User: What surface does this minibinder cover on YckC, a putative RDD family membrane protein from Planococcus?

Target: MNELTKKRLKAMLIDMAVSSAVSAALEPLVKKKVKTGFVPNVIMPSVVLWGLEAAEIGLAGQTLGQKAMGIKIVTADGGKPTTAQLLKRAMHRDSLSSMSYLKDRKSFEGNGGAVFPHDRYAGTLVKKL

Starting binder: DDEEIEEIVKKALKAVKALFKLVPDVDDDELEQAFKDLAKGFNTFGRNAQTRLEALAKVFRKKAEGSSEGREVVEALEAILKIQRDDQ

A model of the two together, with the target as the first chain:
């Protein structure tokens, strides 16, 4: 496993813990308004995860997990990703990229771990700081 | 309810602080197993915070036996889970 890939996965563990904790705090509020299980169990945790990622990168340039592991998401030309790019990246990551990783880990790691399938889809890459 | 949210936030901050110390030292086999376990949790289509916290607690439960940071992570996650179960 490439060193950069390890850093990316470790950052994701931290970020998932953060988003899951935020979702747990919000769950009582959502359940008061919506009685079906689909919204609080599927939609709300995904929105929290994607929104926190976009907000943290937009405001601070890194998620908490990325800061801990010394990595950063940039555009292919080295600039700051837009909110639209971050949301595209996150949606692809949590649907199609997860399946690609389970099928063929070796082909998943592009450019030494800098480019996963969701990075290619969104026009981003991850760099080591 | 505000008190419940505040308690969840306190436990979450404790868990995050411990994760910053613990996660860098996770070895390759532990990291791969963690994501296999998390992927199974995501594939069950019940992706609420409780399901994610249970999967995360499982990942670090073994480390709790040998590490104070691991114990802190597991204790914090289990406390949040207990609050959620009592609220249901």
């Amino acid at each position: 496993m490439n060193e950069l890939t390890k850093k990316r996965l470790k950052a994701m563990l931290i970020d998932m813990a953060v988003s899951s904790a935020v979702s747990a705090a919000l769950e009582p509020l959502v359940k008061k308004k919506v009685k079906t299980g689909f919204v609080p169990n599927v939609i709300m945790p995904s929105v929290v995860l994607w929104g926190l990622e976009a907000a943290e990168i937009g405001l601070a340039g890194q998620t908490l997990g990325q800061k801990a592991m010394g990595i950063k998401i940039v555009t292919a030309d080295g600039g700051k990703p837009t909110t639209a790019q971050l949301l595209k990246r996150a949606m692809h990551r949590d649907s199609l990229s997860s399946m690609s990783y389970l099928k063929d880990r070796k082909s998943f790691e592009g450019n030494g771990g800098a480019v996963f399938p969701h990075d290619r889809y969104a026009g981003t890459l991850v760099k080591k700081l | 309810d505000d008190e419940e949210i505040e308690e969840i936030v306190k436990k979450a901050l404790k868990a995050v602080k411990a994760l910053f110390k613990l996660v860098p030292d996770v070895d390759d086999d532990e990291l791969e197993q963690a994501f296999k376990d998390l992927a199974k949790g995501f594939n069950t289509f019940g992706r609420n915070a409780q399901t994610r916290l249970e999967a995360l607690a499982k990942v670090f439960r073994k480390k709790a036996e040998g590490s104070s940071e691991g114990r802190e992570v597991v204790e914090a996650l289990e406390a949040i889970l207990k609050i959620q179960r009592d609220d249901q």

Advisor: It covers a mostly helical, hydrophobic face, including the target's Leu9, Leu13, Met16 and Ala24, bordered by charged residues such as Lys6, Glu27 and Arg105. All structures and binding effects here are computed, not measured.

User: What does N48T do?

Advisor: It is predicted to be deleterious. The binder's Asn48, in helix 3, rests against the target's Asn41, and their backbones share a hydrogen bond. Threonine branches close to the backbone and may disturb that arrangement, though this candidate has no reliable placement to inspect.

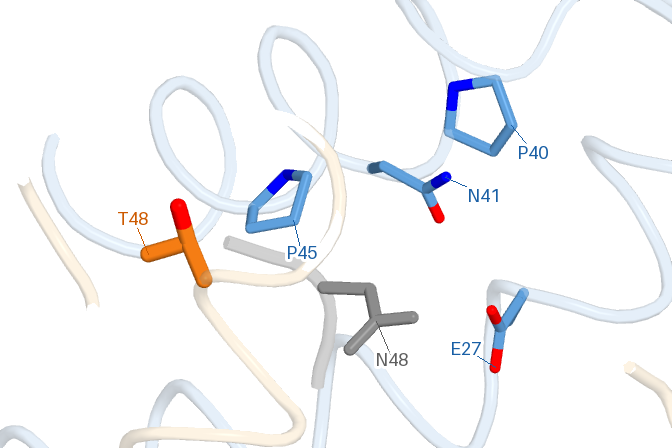
N48T overlaid on the earlier pose, with the old side chain gray, the new one orange, and target residues including Asn41 and Pro45 blue. In every panel, a dashed line is a polar contact in that particular model; the text counts only contacts that most of the models share.

User: And F42I with I80F?

Advisor: Predicted binding is greatly reduced. The binder's Phe42, in helix 2, lies against the target's Met16, while Ile80, in helix 4, grazes the target's Ala24. The new arrangement is uncertain, and this pair alone cannot show which substitution is responsible.

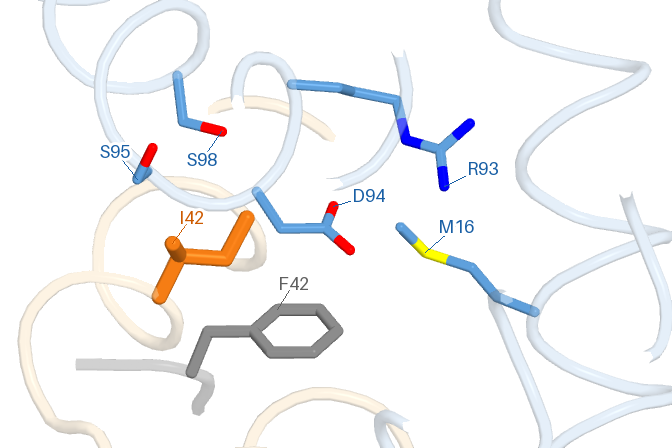
F42I near the target's Met16, Asp94 and Ser95.

User: How about R47Q with Q84A?

Advisor: The pair is predicted to be deleterious. The binder's loop residue Arg47 only brushes the target's Asn41 and Pro45, but its Gln84 meets the target's Ala24 and hydrogen-bonds to Glu27. Alanine cannot make that bond, a possible cost, although no dependable complex emerges.

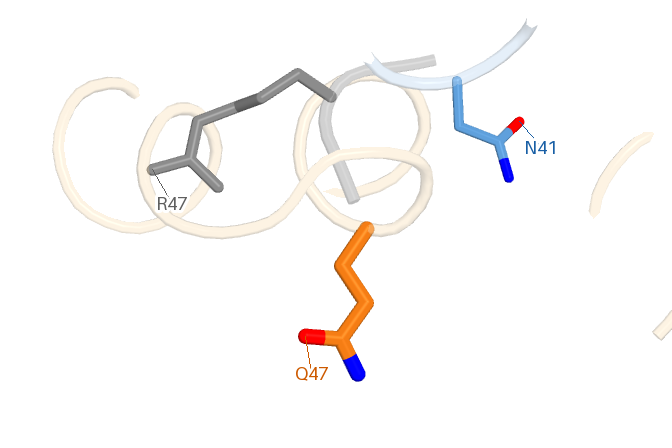
R47Q overlaid on the earlier pose, beside the target's Asn41.

User: What happens with N43L?

Advisor: Predicted binding is reduced. The binder's Asn43, in helix 2, has no consistent target contact, and the candidate docks uncertainly, so contacts do not explain this.

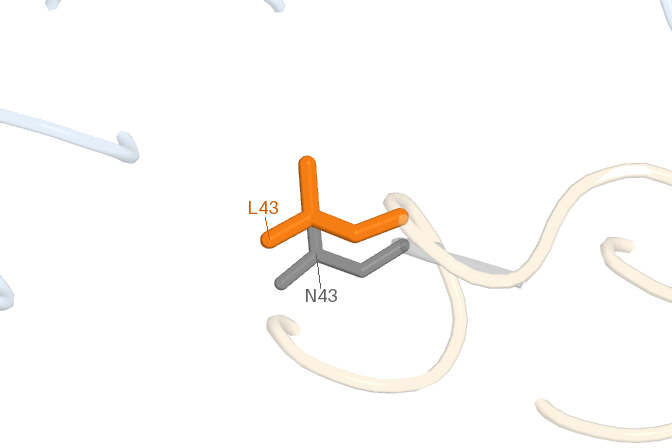
N43L, with no target residue close enough to draw.

User: And I80F alone?

Advisor: It is predicted to be strongly deleterious, with no trustworthy docking. The binder's Ile80 only skims the target's Ala24, so a ring may crowd that spot or the binder's own helices. This substitution could account for the earlier pair's loss without F42I.

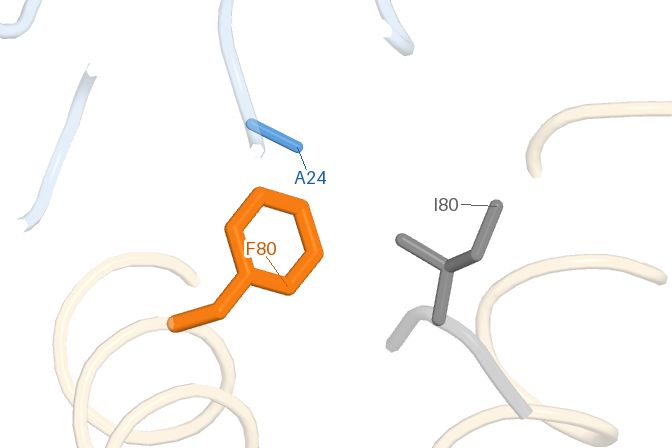
I80F overlaid on the earlier pose, near the target's Ala24.

User: What about D87L with Q88W?

Advisor: Predicted binding is sharply reduced. At the binder's C-terminus, Asp87 and Gln88 lightly touch the target's Pro28 and Lys31, respectively. Large hydrophobic groups may suit this polar edge poorly, but their placement is unresolved.

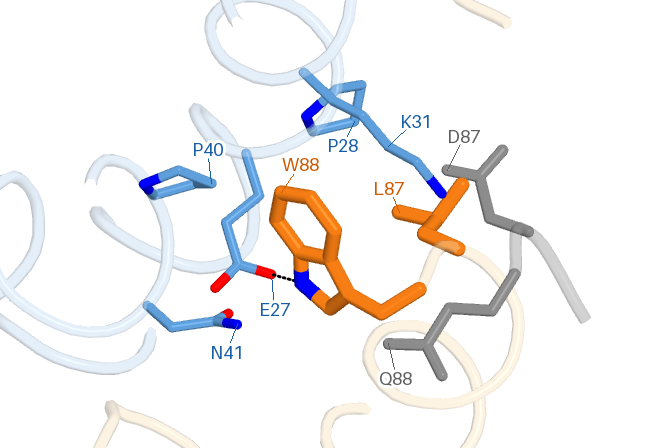
D87L and Q88W near the target's Glu27, Pro28 and Lys31.

User: How does D28H with R52H fare?

Advisor: Together they are predicted to be highly deleterious. The binder's Asp28, in helix 2, forms a salt bridge with the target's Lys6, and Arg52, in helix 3, leans on the target's Ser20. Histidine lacks the former's negative charge and the latter's reach. Either could matter, as the new contacts are unknown.

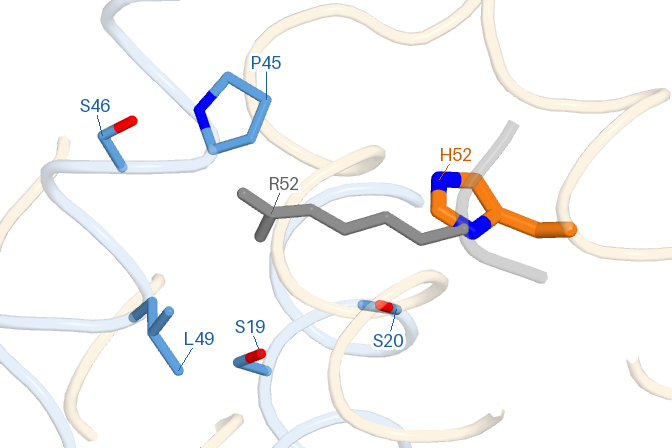
R52H overlaid on the earlier pose, near the target's Ser20, Pro45 and Leu49.

User: And L38K with N48Y?

Advisor: Predicted binding is reduced, and the pose is uncertain. The binder's Leu38, in helix 2, contacts the target's Met16, so lysine may bring charge into a hydrophobic patch. Tyrosine may also be too bulky beside the target's Asn41.

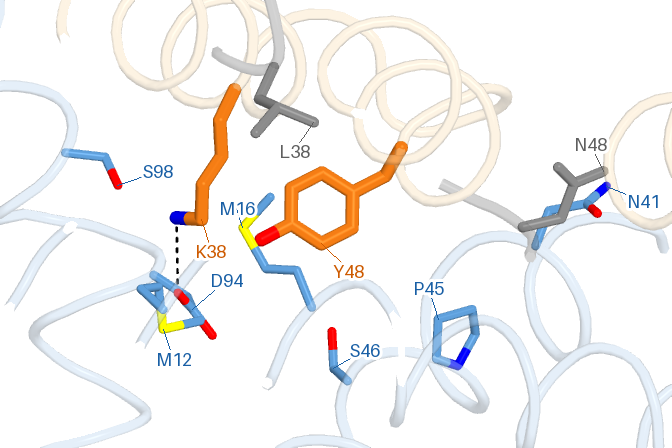
L38K and N48Y near the target's Met16, Asn41 and Pro45.

User: What does K17R do?

Advisor: This conservative substitution is predicted to be deleterious. The binder's Lys17, in helix 1, makes no lasting target contact, and the candidate has no clear pose, leaving the cause unexplained.

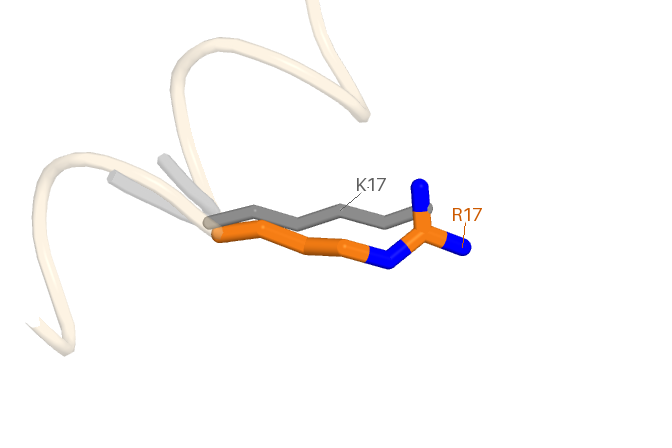
K17R, with no target residue near enough to show.

User: How about R47H with N48T?

Advisor: Predicted binding is again reduced, without a reliable complex. Both binder positions adjoin the target's Asn41. Since N48T is unfavorable alone, this says little about histidine. The starting binder remains the working design.

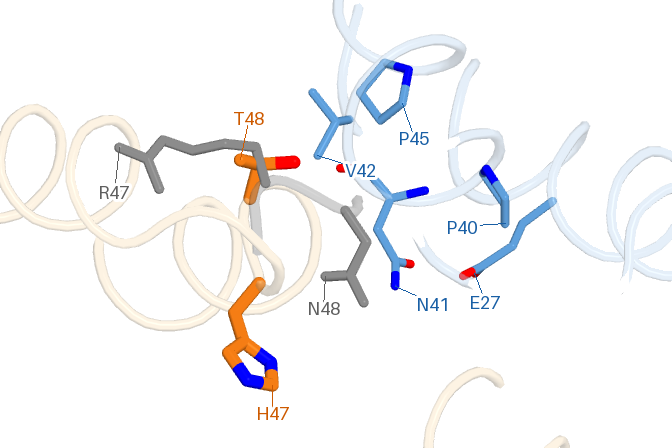
R47H and N48T overlaid on the earlier pose, near the target's Glu27, Asn41 and Pro45.

User: And L38M with N48L?

Advisor: The pair is predicted to be beneficial, and both substitutions enter the working design. The binder's Met38 keeps the contact with the target's Met16. Leu48 preserves the backbone bond to the target's Asn41 and now nestles against Val42 and Pro45, nonpolar neighbors that plausibly suit leucine better than asparagine.

Elsewhere, the binder's Phe45 gains the target's Phe38, while its Ile5 and Ile8 lose some packing. Neither substitution can take sole credit.

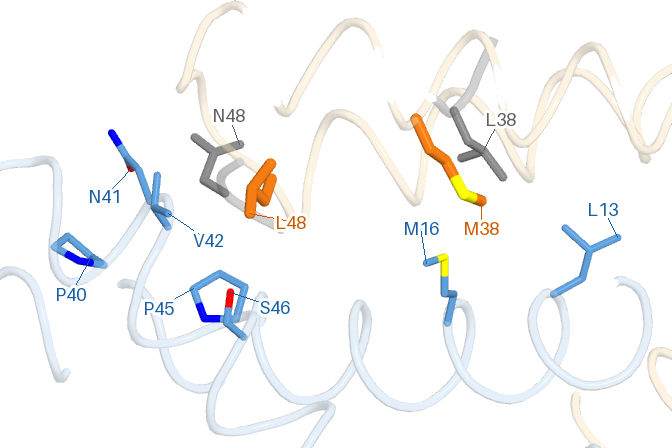
L38M and N48L with the target's Met16, Asn41, Val42 and Pro45.

User: What about L48R?

Advisor: Predicted binding is greatly reduced. The binder's Leu48 sits on the target's Val42 and Pro45, where a long, charged side chain probably fits poorly. No convincing pose remains.

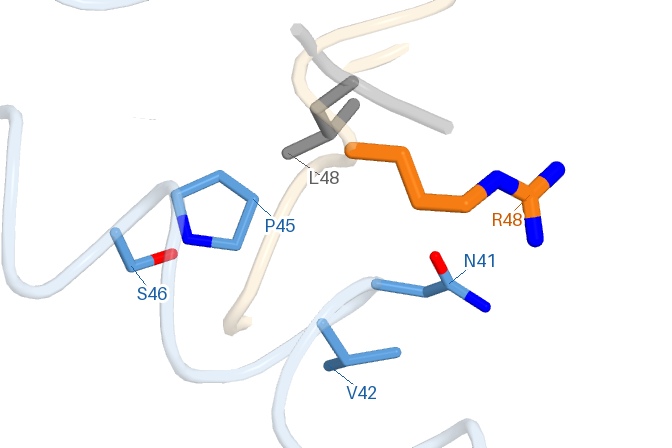
L48R beside the target's Asn41, Val42 and Pro45.

User: And K36T with N43L?

Advisor: This candidate is predicted to be strongly deleterious, with an uncertain pose. Neither helix 2 residue of the binder contacts the target consistently, so the interface offers no explanation, though N43L is also unfavorable alone in the starting binder.

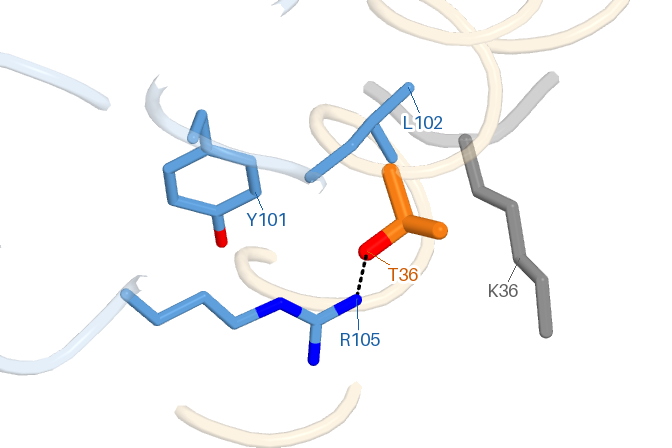
K36T near the target's Tyr101, Leu102 and Arg105.

User: What happens with F20Y?

Advisor: Predicted binding is sharply reduced. The binder's Phe20, in helix 1, rests on the target's Leu64 and Ala68. The added hydroxyl may lack room or a hydrogen-bond partner there, although its position cannot be established.

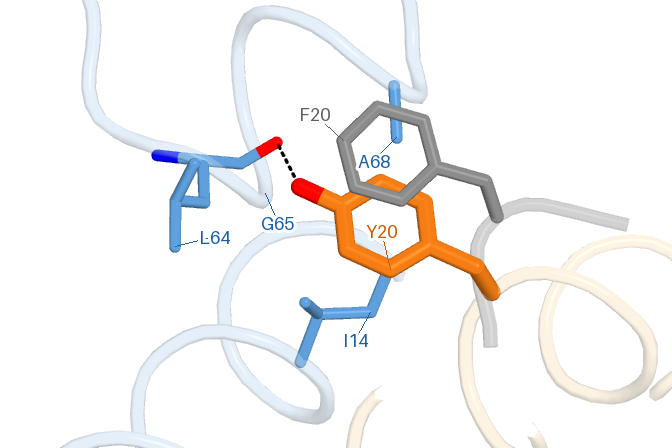
F20Y near the target's Ile14, Leu64 and Ala68.

User: How about F35M with R47H?

Advisor: Predicted binding is improved, and the working design takes both. In helix 2, the binder's Met35 retains phenylalanine's contacts with the target's Leu9, Met12 and Leu13 and adds Tyr101, perhaps through its flexibility.

The binder's Arg47, by this stage, forms a salt bridge with the target's Glu27 but lies near the positively charged Lys31. His47 instead hydrogen-bonds to Glu27 and touches Asn41, possibly keeping a polar anchor with less repulsion. The two contributions cannot be separated.

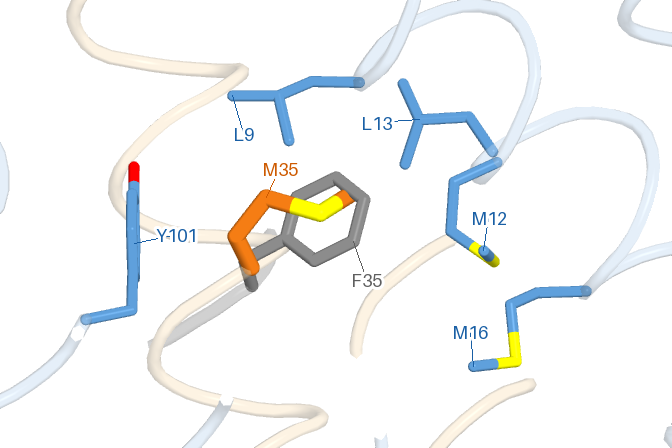
F35M among the target's Leu9, Met12, Leu13 and Tyr101.

User: And P24W with F45W?

Advisor: They are predicted to be highly deleterious. The backbone of the binder's Pro24, in helix 1, hydrogen-bonds to the target's Lys10, and its loop residue Phe45 lies on the target's Phe38 and Val42. Either tryptophan might crowd its site, but no dependable pose shows how.

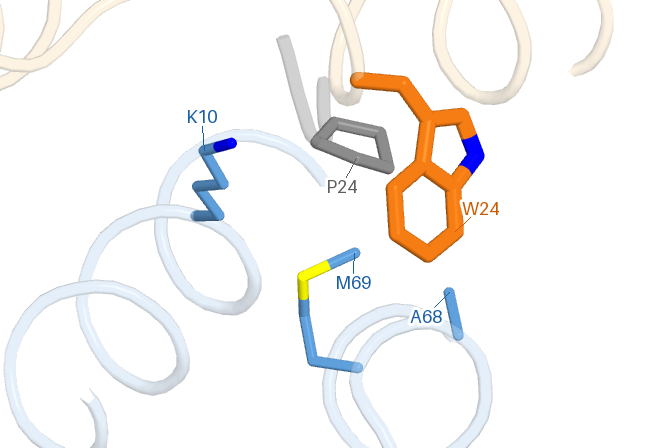
P24W near the target's Lys10, Ala68 and Met69.

User: What does F42I do alone?

Advisor: It is predicted to be beneficial and joins the working design. The binder's Phe42 now lies against the target's Asp94 and Ser95, and isoleucine keeps only Asp94. A smaller side chain may fit more easily, though contacts do not clearly explain the gain. Its earlier appearance involves a different background and I80F, which is unfavorable by itself.

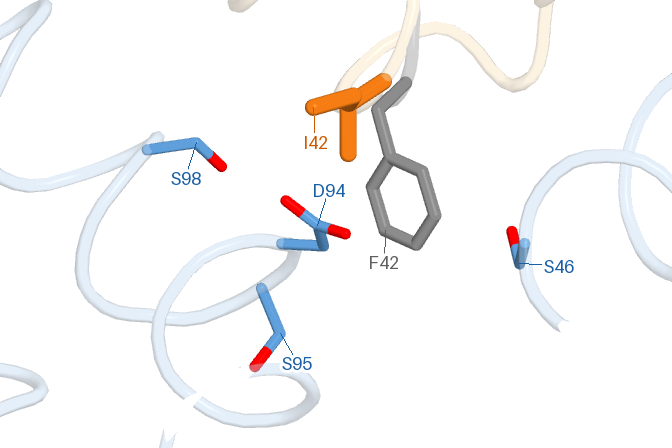
F42I near the target's Asp94, Ser95 and Ser98.

User: And I5E with L48T?

Advisor: Predicted binding is greatly reduced. In helix 1, the binder's Ile5 covers the target's Ala25 and Leu29, whereas Glu5 holds no consistent contact. Thr48 loses leucine's packing on the target's Val42 and Pro45 and the backbone bond to Asn41, which it now merely grazes. Both hydrophobic losses probably contribute.

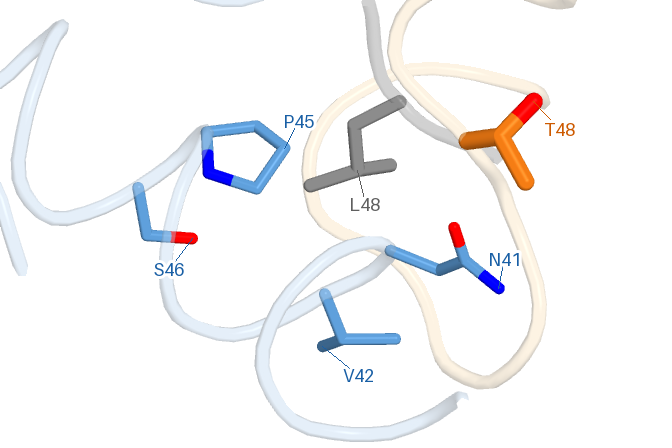
L48T beside the target's Asn41, Val42 and Pro45.

User: Which design is best overall, and what does this target want?

Advisor: The working design with F35M, L38M, F42I, R47H and N48L is best, with a confidently modelled interface and predicted binding greatly improved over the start.

Final binder: DDEEIEEIVKKALKAVKALFKLVPDVDDDELEQAMKDMAKGINTFGHLAQTRLEALAKVFRKKAEGSSEGREVVEALEAILKIQRDDQ

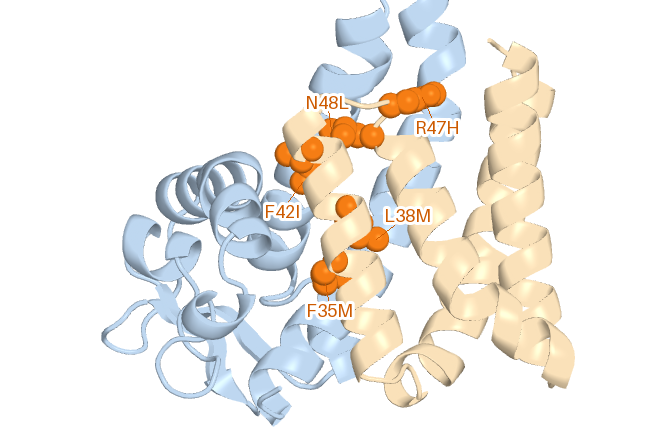
The final complex, with the target pale blue, the binder pale orange and changed side chains as orange spheres.

The predictions favor nonpolar side chains of moderate size: the binder's Leu31 and Met35 over the target's Leu9 and Leu13, Met38 on Met16, and Leu48 against Val42 and Pro45. They prefer isoleucine to phenylalanine at binder position 42. The binder's Ile5, Phe20 and Phe45 cover the outlying hydrophobic patches.

Around the edge, the favored design pairs the binder's Asp1, Asp28 and Glu32 with the target's Lys32, Lys6 and Arg105, respectively. Its His47 and Gln84 hydrogen-bond to the target's Glu27, and the backbones of its Pro24 and Leu48 bond to the target's Lys10 and Asn41.

On the binder, the predictions argue against threonine or arginine at 48, tyrosine at 20 and phenylalanine at 80, and against N43L and K17R for less evident reasons. More tentatively, since the evidence comes from paired substitutions, they disfavor charge at 5 or 38 and extra hydrophobic bulk at 24, 45 or the C-terminus.